# Editing a nanobody against a DUF3501 family protein

The surface this nanobody covers combines helices, strands and their connecting loops, with greasy side chains lying among charged ones. It belongs to the target, a DUF3501 family protein from Pseudomonadota. Every structure and binding outcome here is a computational prediction, not a measurement.

Target sequence: MSKLSRDDLYSLEKYSELRPGFRAEVMQHKKNRVLQVGPNVTLHFEDRKTMQYQIQEMLRAEKIFDAAGIQDELDAYNPLIPDGTNWKATMMVEFPDIDERKVALGRLIGVEDKTYVQVEGFDKVYPIADEDLERDTEDKTSSVHFLRFELTAEMIAAVKKGANIAVGVEHEHYAHRVDAVAPAMRDSLAADLAAAS

Starting nanobody: QVQLQESGGGLVQAGGSLRLSCAASGRTEDLQLMGWFRQAPGKEREFVTAIILEYGAENYADSVKGRFTISRDNAKNTAYLQMNSLKPEDTAVYYCAGRASPLFFKESRFRYWGQGTQVTVSS

Numbering is sequential along each chain, with no antibody scheme. Edited residues belong to the binder, and their partners to the target. Each mutant is compared with the reference, the best design so far.

## Arg99 to Gly, Leu103 to Phe

In CDR3, Arg99 forms a salt bridge with target Glu73, and Leu103 rests against Tyr77 and Phe146. Are glycine and phenylalanine, respectively, likely to make the binder stickier?

Yes, likely stickier, and this mutant becomes the reference. Gly99 gives up the bridge, but Phe103 additionally reaches target Gln54, Thr90 and Met92. Fuller packing in this largely hydrophobic pocket may outweigh the loss.

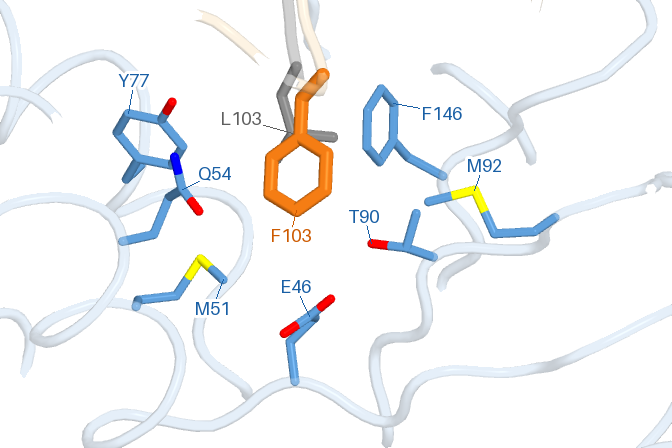
Leu103 to Phe near target Tyr77, Met92 and Phe146, with the old side chain gray, the new one orange and target residues blue. Throughout, dashed lines are the polar contacts of just the one model drawn; the text counts only contacts that most of the models share.

## Phe105 to Leu, Lys106 to Tyr

Further along CDR3, Phe105 touches target Thr141, and Lys106 touches Glu134. Would you keep a mutant with leucine and tyrosine there?

Drop it; predicted binding suffers badly. No reliable bound arrangement emerges, so contacts cannot show which edit is responsible.

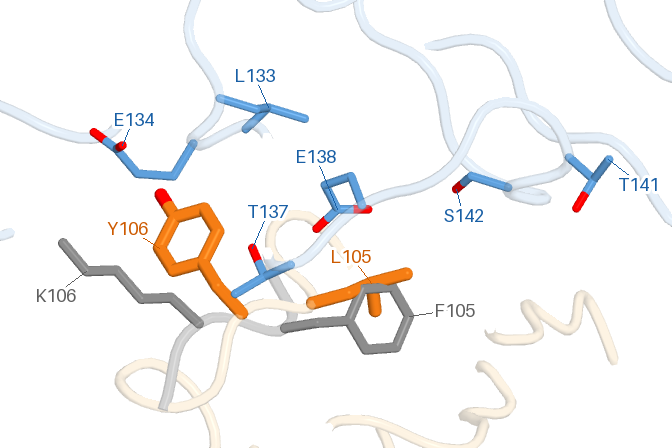
Phe105 to Leu and Lys106 to Tyr near target Glu134, Thr137 and Thr141.

## Glu58 to Thr, Pro102 to Asn

Glu58 in CDR2 pairs with target Arg101, while Pro102 in CDR3 leans on Gln54. True or false: threonine and asparagine would cost some binding?

False; modelled binding improves, and both edits are carried forward. Thr58 hydrogen-bonds to target Ser143, including backbone to backbone, and Asn102 bonds to Gln54. Closer pairing with the target's backbone may repay the lost salt bridge.

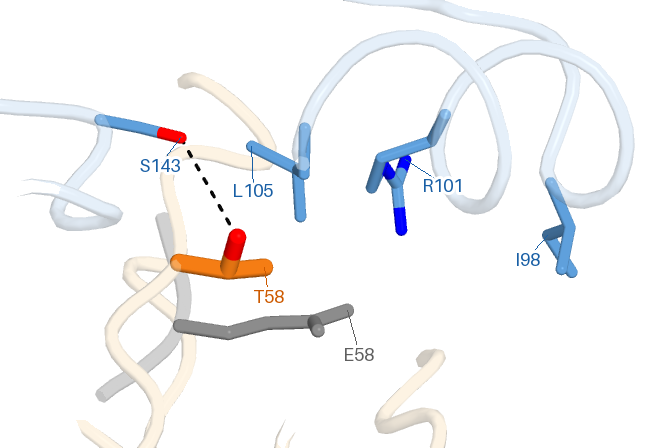
Glu58 to Thr beside target Arg101 and Ser143.

## Asp30 to Tyr, Ile51 to Asp

Asp30 in CDR1 bridges to target Arg60 and touches Ala61; Ile51 in CDR2 grazes Arg101. If they became tyrosine and aspartate, would binding suffer?

Yes, heavily, by prediction. Tyr30 keeps only Ala61, and Asp51 finds no lasting partner. The lost bridge may matter, as may putting charge where nanobodies usually bury a hydrophobic side chain.

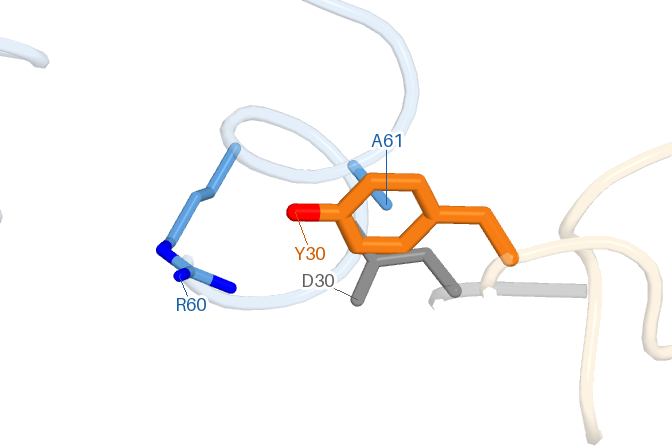
Asp30 to Tyr beside target Arg60 and Ala61.

## Ala57 to Val, Lys106 to Tyr

Ala57 in CDR2 contacts target Ser143, and Lys106 lies against Glu134. A colleague expects poorer binding with valine and tyrosine; do the predictions agree?

No, computed binding is stronger, making this the reference. Val57 meets target Met92 and Val144, a good hydrophobic match, while Tyr106 spans Glu134 and Thr137. Since tyrosine is accepted here, Phe105 to Leu probably caused the earlier setback, although the background has changed.

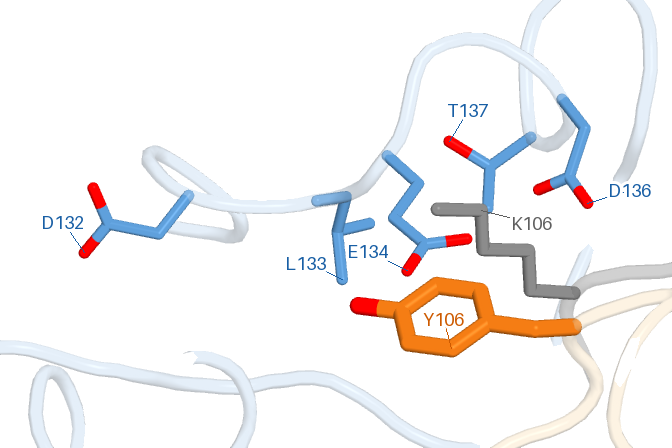
Lys106 to Tyr near target Leu133, Glu134 and Thr137.

## Phe103 to Met, Arg111 to Tyr

Phe103 now occupies a pocket including target Glu46, Met51, Tyr77, Leu80 and Phe146, while Arg111 in CDR3 bridges to Glu62. True or false: methionine and tyrosine change binding very little?

False; predicted binding improves, and this becomes the reference. Met103 nestles against target Met51, Gln54, Tyr77, Thr90 and Phe146, perhaps helped by its flexibility. Tyr111 still touches Glu62, and a new hydrogen bond from binder Tyr112 to that glutamate may offset the missing bridge.

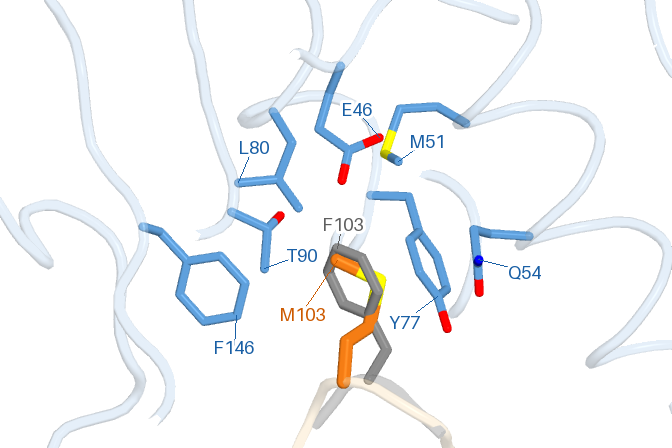
Phe103 to Met among target Met51, Gln54, Tyr77 and Phe146.

## Ala100 to Gly, Tyr112 to Glu

Both CDR3 residues hydrogen-bond to target Glu62, Ala100 through its backbone. Are glycine and glutamate likely to make the binder stickier?

No, likely far less sticky, with no dependable placement on the target. Glu112 could repel Glu62, and glycine could loosen the loop.

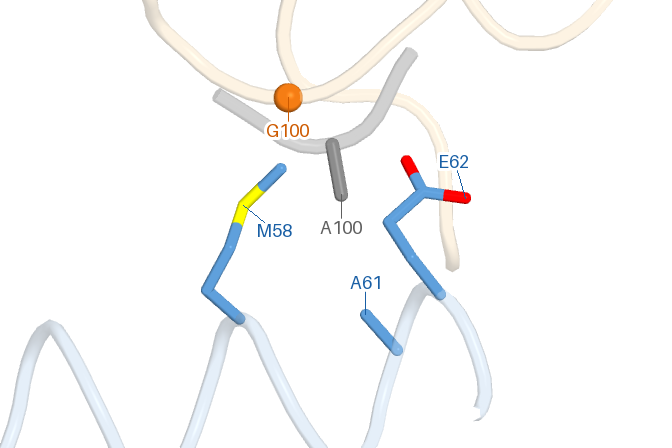
Ala100 to Gly near target Met58 and Glu62, with the mutant laid onto the earlier design's pose.

## Gly99 to Tyr, Arg109 to Pro

Gly99 just brushes target Glu62, and Arg109 in CDR3 forms a salt bridge with Glu73. Would you keep tyrosine and proline there?

Drop them; modelled binding falls sharply, and the pose is uncertain. Proline cannot pair with Glu73 and may distort the loop; tyrosine's share is unknown.

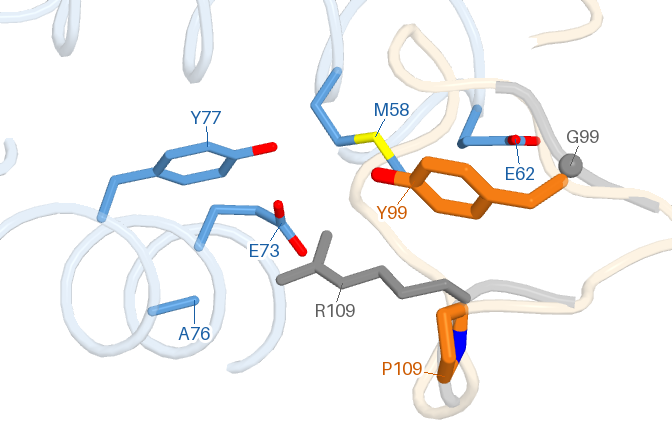
Gly99 to Tyr and Arg109 to Pro near target Glu62 and Glu73, superimposed on the earlier pose.

## Met103 to Trp, Tyr106 to Arg

Met103 sits in the target's Tyr77 and Phe146 pocket, and Tyr106 covers Leu133, Glu134 and Thr137. True or false: tryptophan and arginine would cost binding?

True, a large predicted loss, with no convincing complex. Tryptophan may overfill the pocket, though arginine could also contribute.

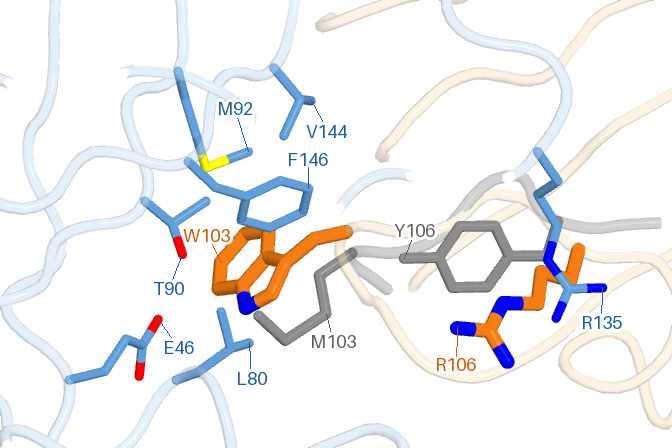
Met103 to Trp and Tyr106 to Arg near target Leu80, Met92, Arg135 and Phe146.

## Asn102 to Glu, Tyr106 to Lys

Asn102 now only skims target Gln54 and Met92, while Tyr106 covers Leu133, Glu134 and Thr137. With glutamate and lysine, would binding suffer?

Yes, it is predicted to weaken. Glu102 hydrogen-bonds to Gln54, and Lys106 bridges to Glu134 and touches Asp136. These polar contacts perhaps fail to replace the ring's packing.

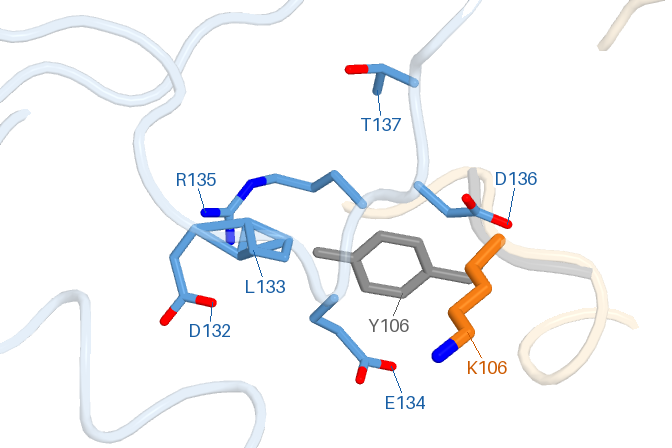
Tyr106 to Lys near target Leu133, Glu134 and Asp136.

## Phe104 to Val, Ser108 to Asp

In CDR3, Phe104 presses against target Ala76, Tyr77, Leu80 and Phe146; Ser108 hardly reaches Glu134. Is a colleague justified in expecting poorer binding with valine and aspartate?

Yes, computed binding is much poorer, without a trustworthy pose. Valine may underfill the hydrophobic patch, and aspartate may repel Glu134.

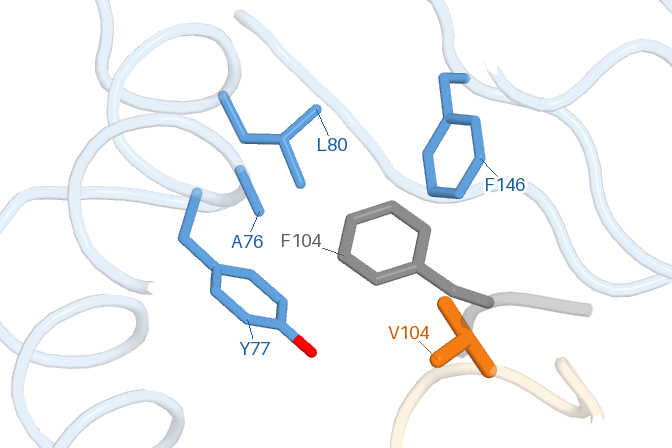
Phe104 to Val beside target Ala76, Tyr77, Leu80 and Phe146.

## Phe104 to Gly, Arg109 to Gln

Phe104 covers that same patch, and Arg109 pairs with target Glu73. True or false: glycine and glutamine change binding very little?

False; predicted binding deteriorates greatly, and no clear arrangement emerges. Losing both the ring and the charge plausibly removes neighboring anchors.

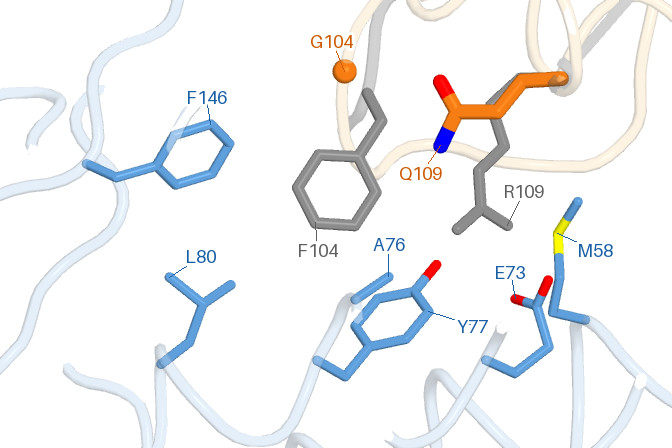
Phe104 to Gly and Arg109 to Gln near target Glu73, Tyr77 and Phe146, overlaid on the earlier pose.

## Ser101 to Thr, Arg109 to Lys

Binder Ser101 in CDR3 lightly touches target Met58, and Arg109 bridges to Glu73. Are threonine and lysine likely to make the binder stickier?

No, likely about unchanged, so the reference stays. Thr101 rests on Met58 and hydrogen-bonds to Tyr77. Lys109 preserves the bridge, suggesting either positive side chain can serve.

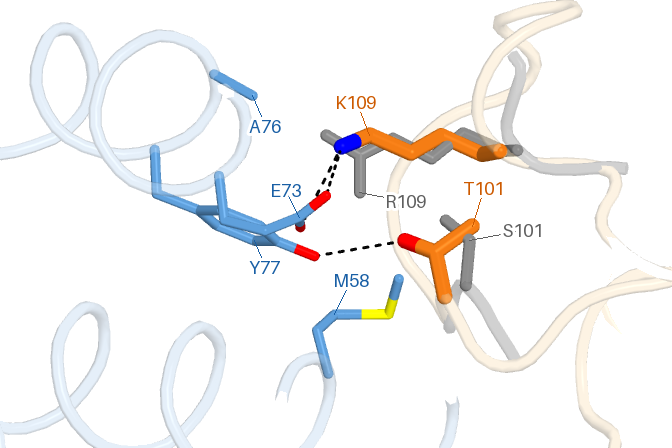
Ser101 to Thr and Arg109 to Lys near target Met58, Glu73 and Tyr77.

## Arg109 to Val, Tyr111 to Phe

Arg109 pairs with target Glu73, and Tyr111 lies against Glu62. Would you keep valine and phenylalanine?

Drop them; expected binding suffers badly. Phe111 spreads across target Met58, Glu62 and Ile64, but Val109 has no stable contact, and binder Tyr60 loses its backbone bond to Thr141. The missing positive charge is again a suspect.

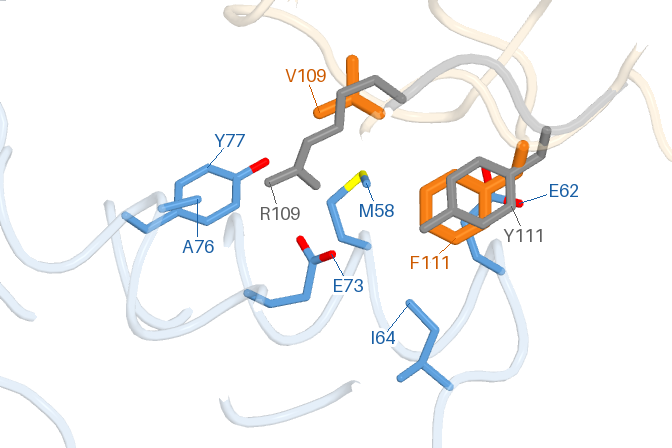
Arg109 to Val and Tyr111 to Phe near target Glu62, Ile64 and Glu73.

## Gly56 to Asn, Tyr112 to Leu

Gly56 in CDR2 grazes target Arg101, and Tyr112 hydrogen-bonds to Glu62. True or false: asparagine and leucine would cost binding?

True, modelled binding declines. Asn56 bonds to the backbone of target Phe95, but Leu112 and binder Ala100 both lose touch with Glu62. Tyrosine's hydroxyl may help secure that corner.

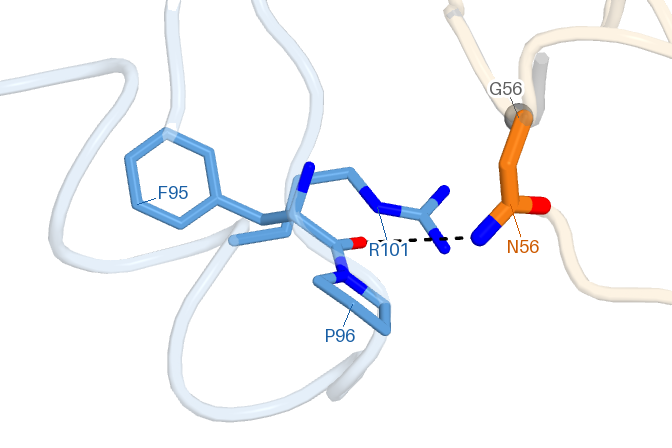
Gly56 to Asn near target Phe95 and Arg101.

## Thr58 to Lys, Asn59 to Ile

Thr58 touches target Arg101 and bonds to Ser143; its CDR2 neighbor Asn59 bonds to Thr141's backbone and touches Ser142. With lysine and isoleucine, would binding suffer?

Yes, severely in the prediction, leaving the pose unresolved. Lysine may repel Arg101, and isoleucine's side chain cannot hydrogen-bond.

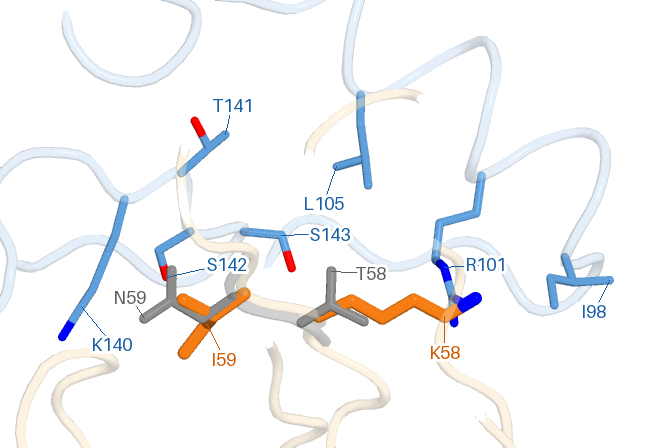
Thr58 to Lys and Asn59 to Ile near target Arg101, Thr141 and Ser143, placed on the earlier pose.

## Thr58 to Asp, Tyr106 to Pro

Thr58 contacts target Arg101 and Ser143, while Tyr106 covers Leu133, Glu134 and Thr137. Would aspartate and proline bind more poorly, as a colleague suspects?

Yes, predicted binding is weaker. Asp58 retains the Ser143 bonds and bridges to Arg101, whereas Pro106 merely brushes Glu138. Lost packing at 106 seems the likelier cause.

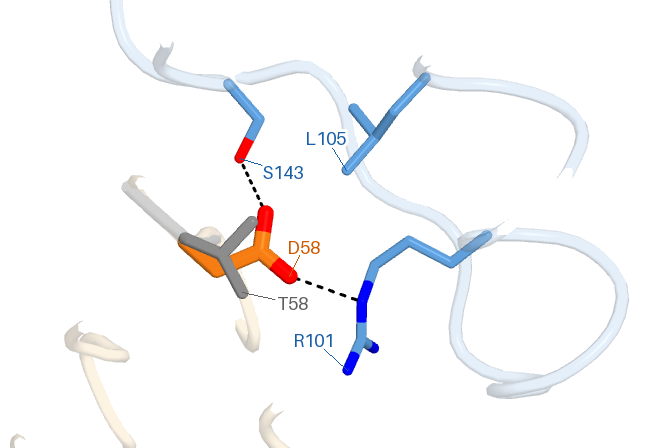
Thr58 to Asp beside target Arg101 and Ser143.

## Tyr55 to Arg, Met103 to His

Tyr55 in CDR2 rests on target His44, Met92 and Glu94, and Met103 fills its pocket. True or false: arginine and histidine change binding very little?

False; computed binding deteriorates sharply, and the binder shifts. Arg55 has no persistent partner, and His103 retains only Phe146. Both sites probably prefer less polar side chains.

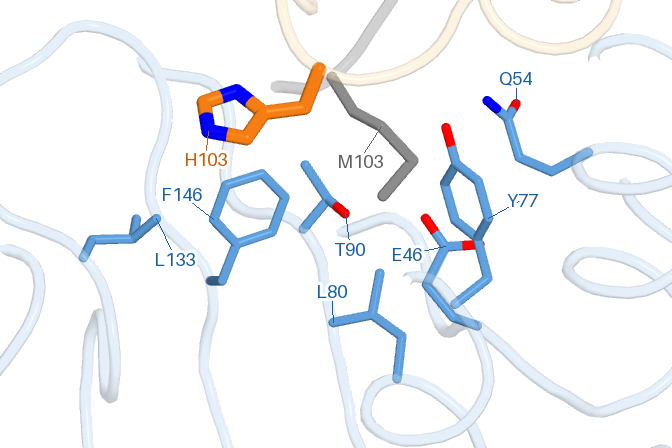
Met103 to His near target Gln54, Tyr77 and Phe146.

## What does this target want from a binder?

The best design is the reference completed by Phe103 to Met and Arg111 to Tyr. It also carries Val57, Thr58, Gly99, Asn102 and Tyr106. It is predicted to bind far better than the start, with a confidently modelled interface.

Final nanobody: QVQLQESGGGLVQAGGSLRLSCAASGRTEDLQLMGWFRQAPGKEREFVTAIILEYGVTNYADSVKGRFTISRDNAKNTAYLQMNSLKPEDTAVYYCAGGASNMFFYESRFYYWGQGTQVTVSS

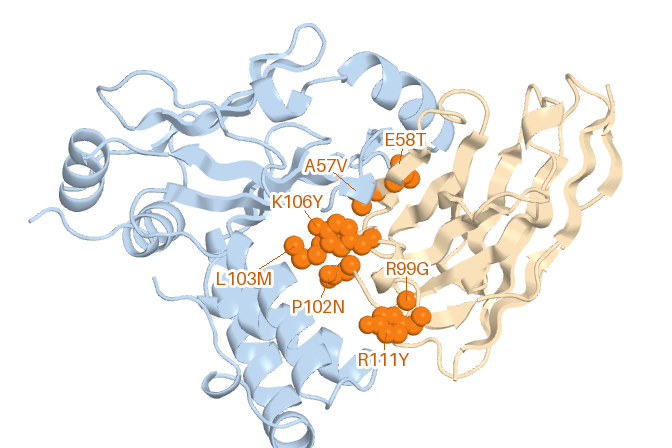
The final complex, with the target pale blue, the binder pale orange and side chains differing from the start as orange spheres.

Because edits came in pairs, individual roles remain inferences. The predictions favor hydrophobic CDR3 side chains around target Tyr77 and Phe146: methionine or phenylalanine at binder 103 and phenylalanine at 104, with Phe105 retained and Tyr106 covering the nearby target loop. In CDR2, they favor Tyr55 and Val57 against target Met92, and Thr58 and Asn59 hydrogen-bonding along target residues 141 to 143.

They also favor binder Asp30 facing target Arg60, arginine or lysine at 109 facing Glu73, and Ala100, Tyr111 and Tyr112 around Glu62. They argue against tryptophan or histidine at 103, shrinking 104, neutralizing 109, and placing like charges opposite target Glu62 or Arg101. An added salt bridge appears to be poor compensation for lost packing.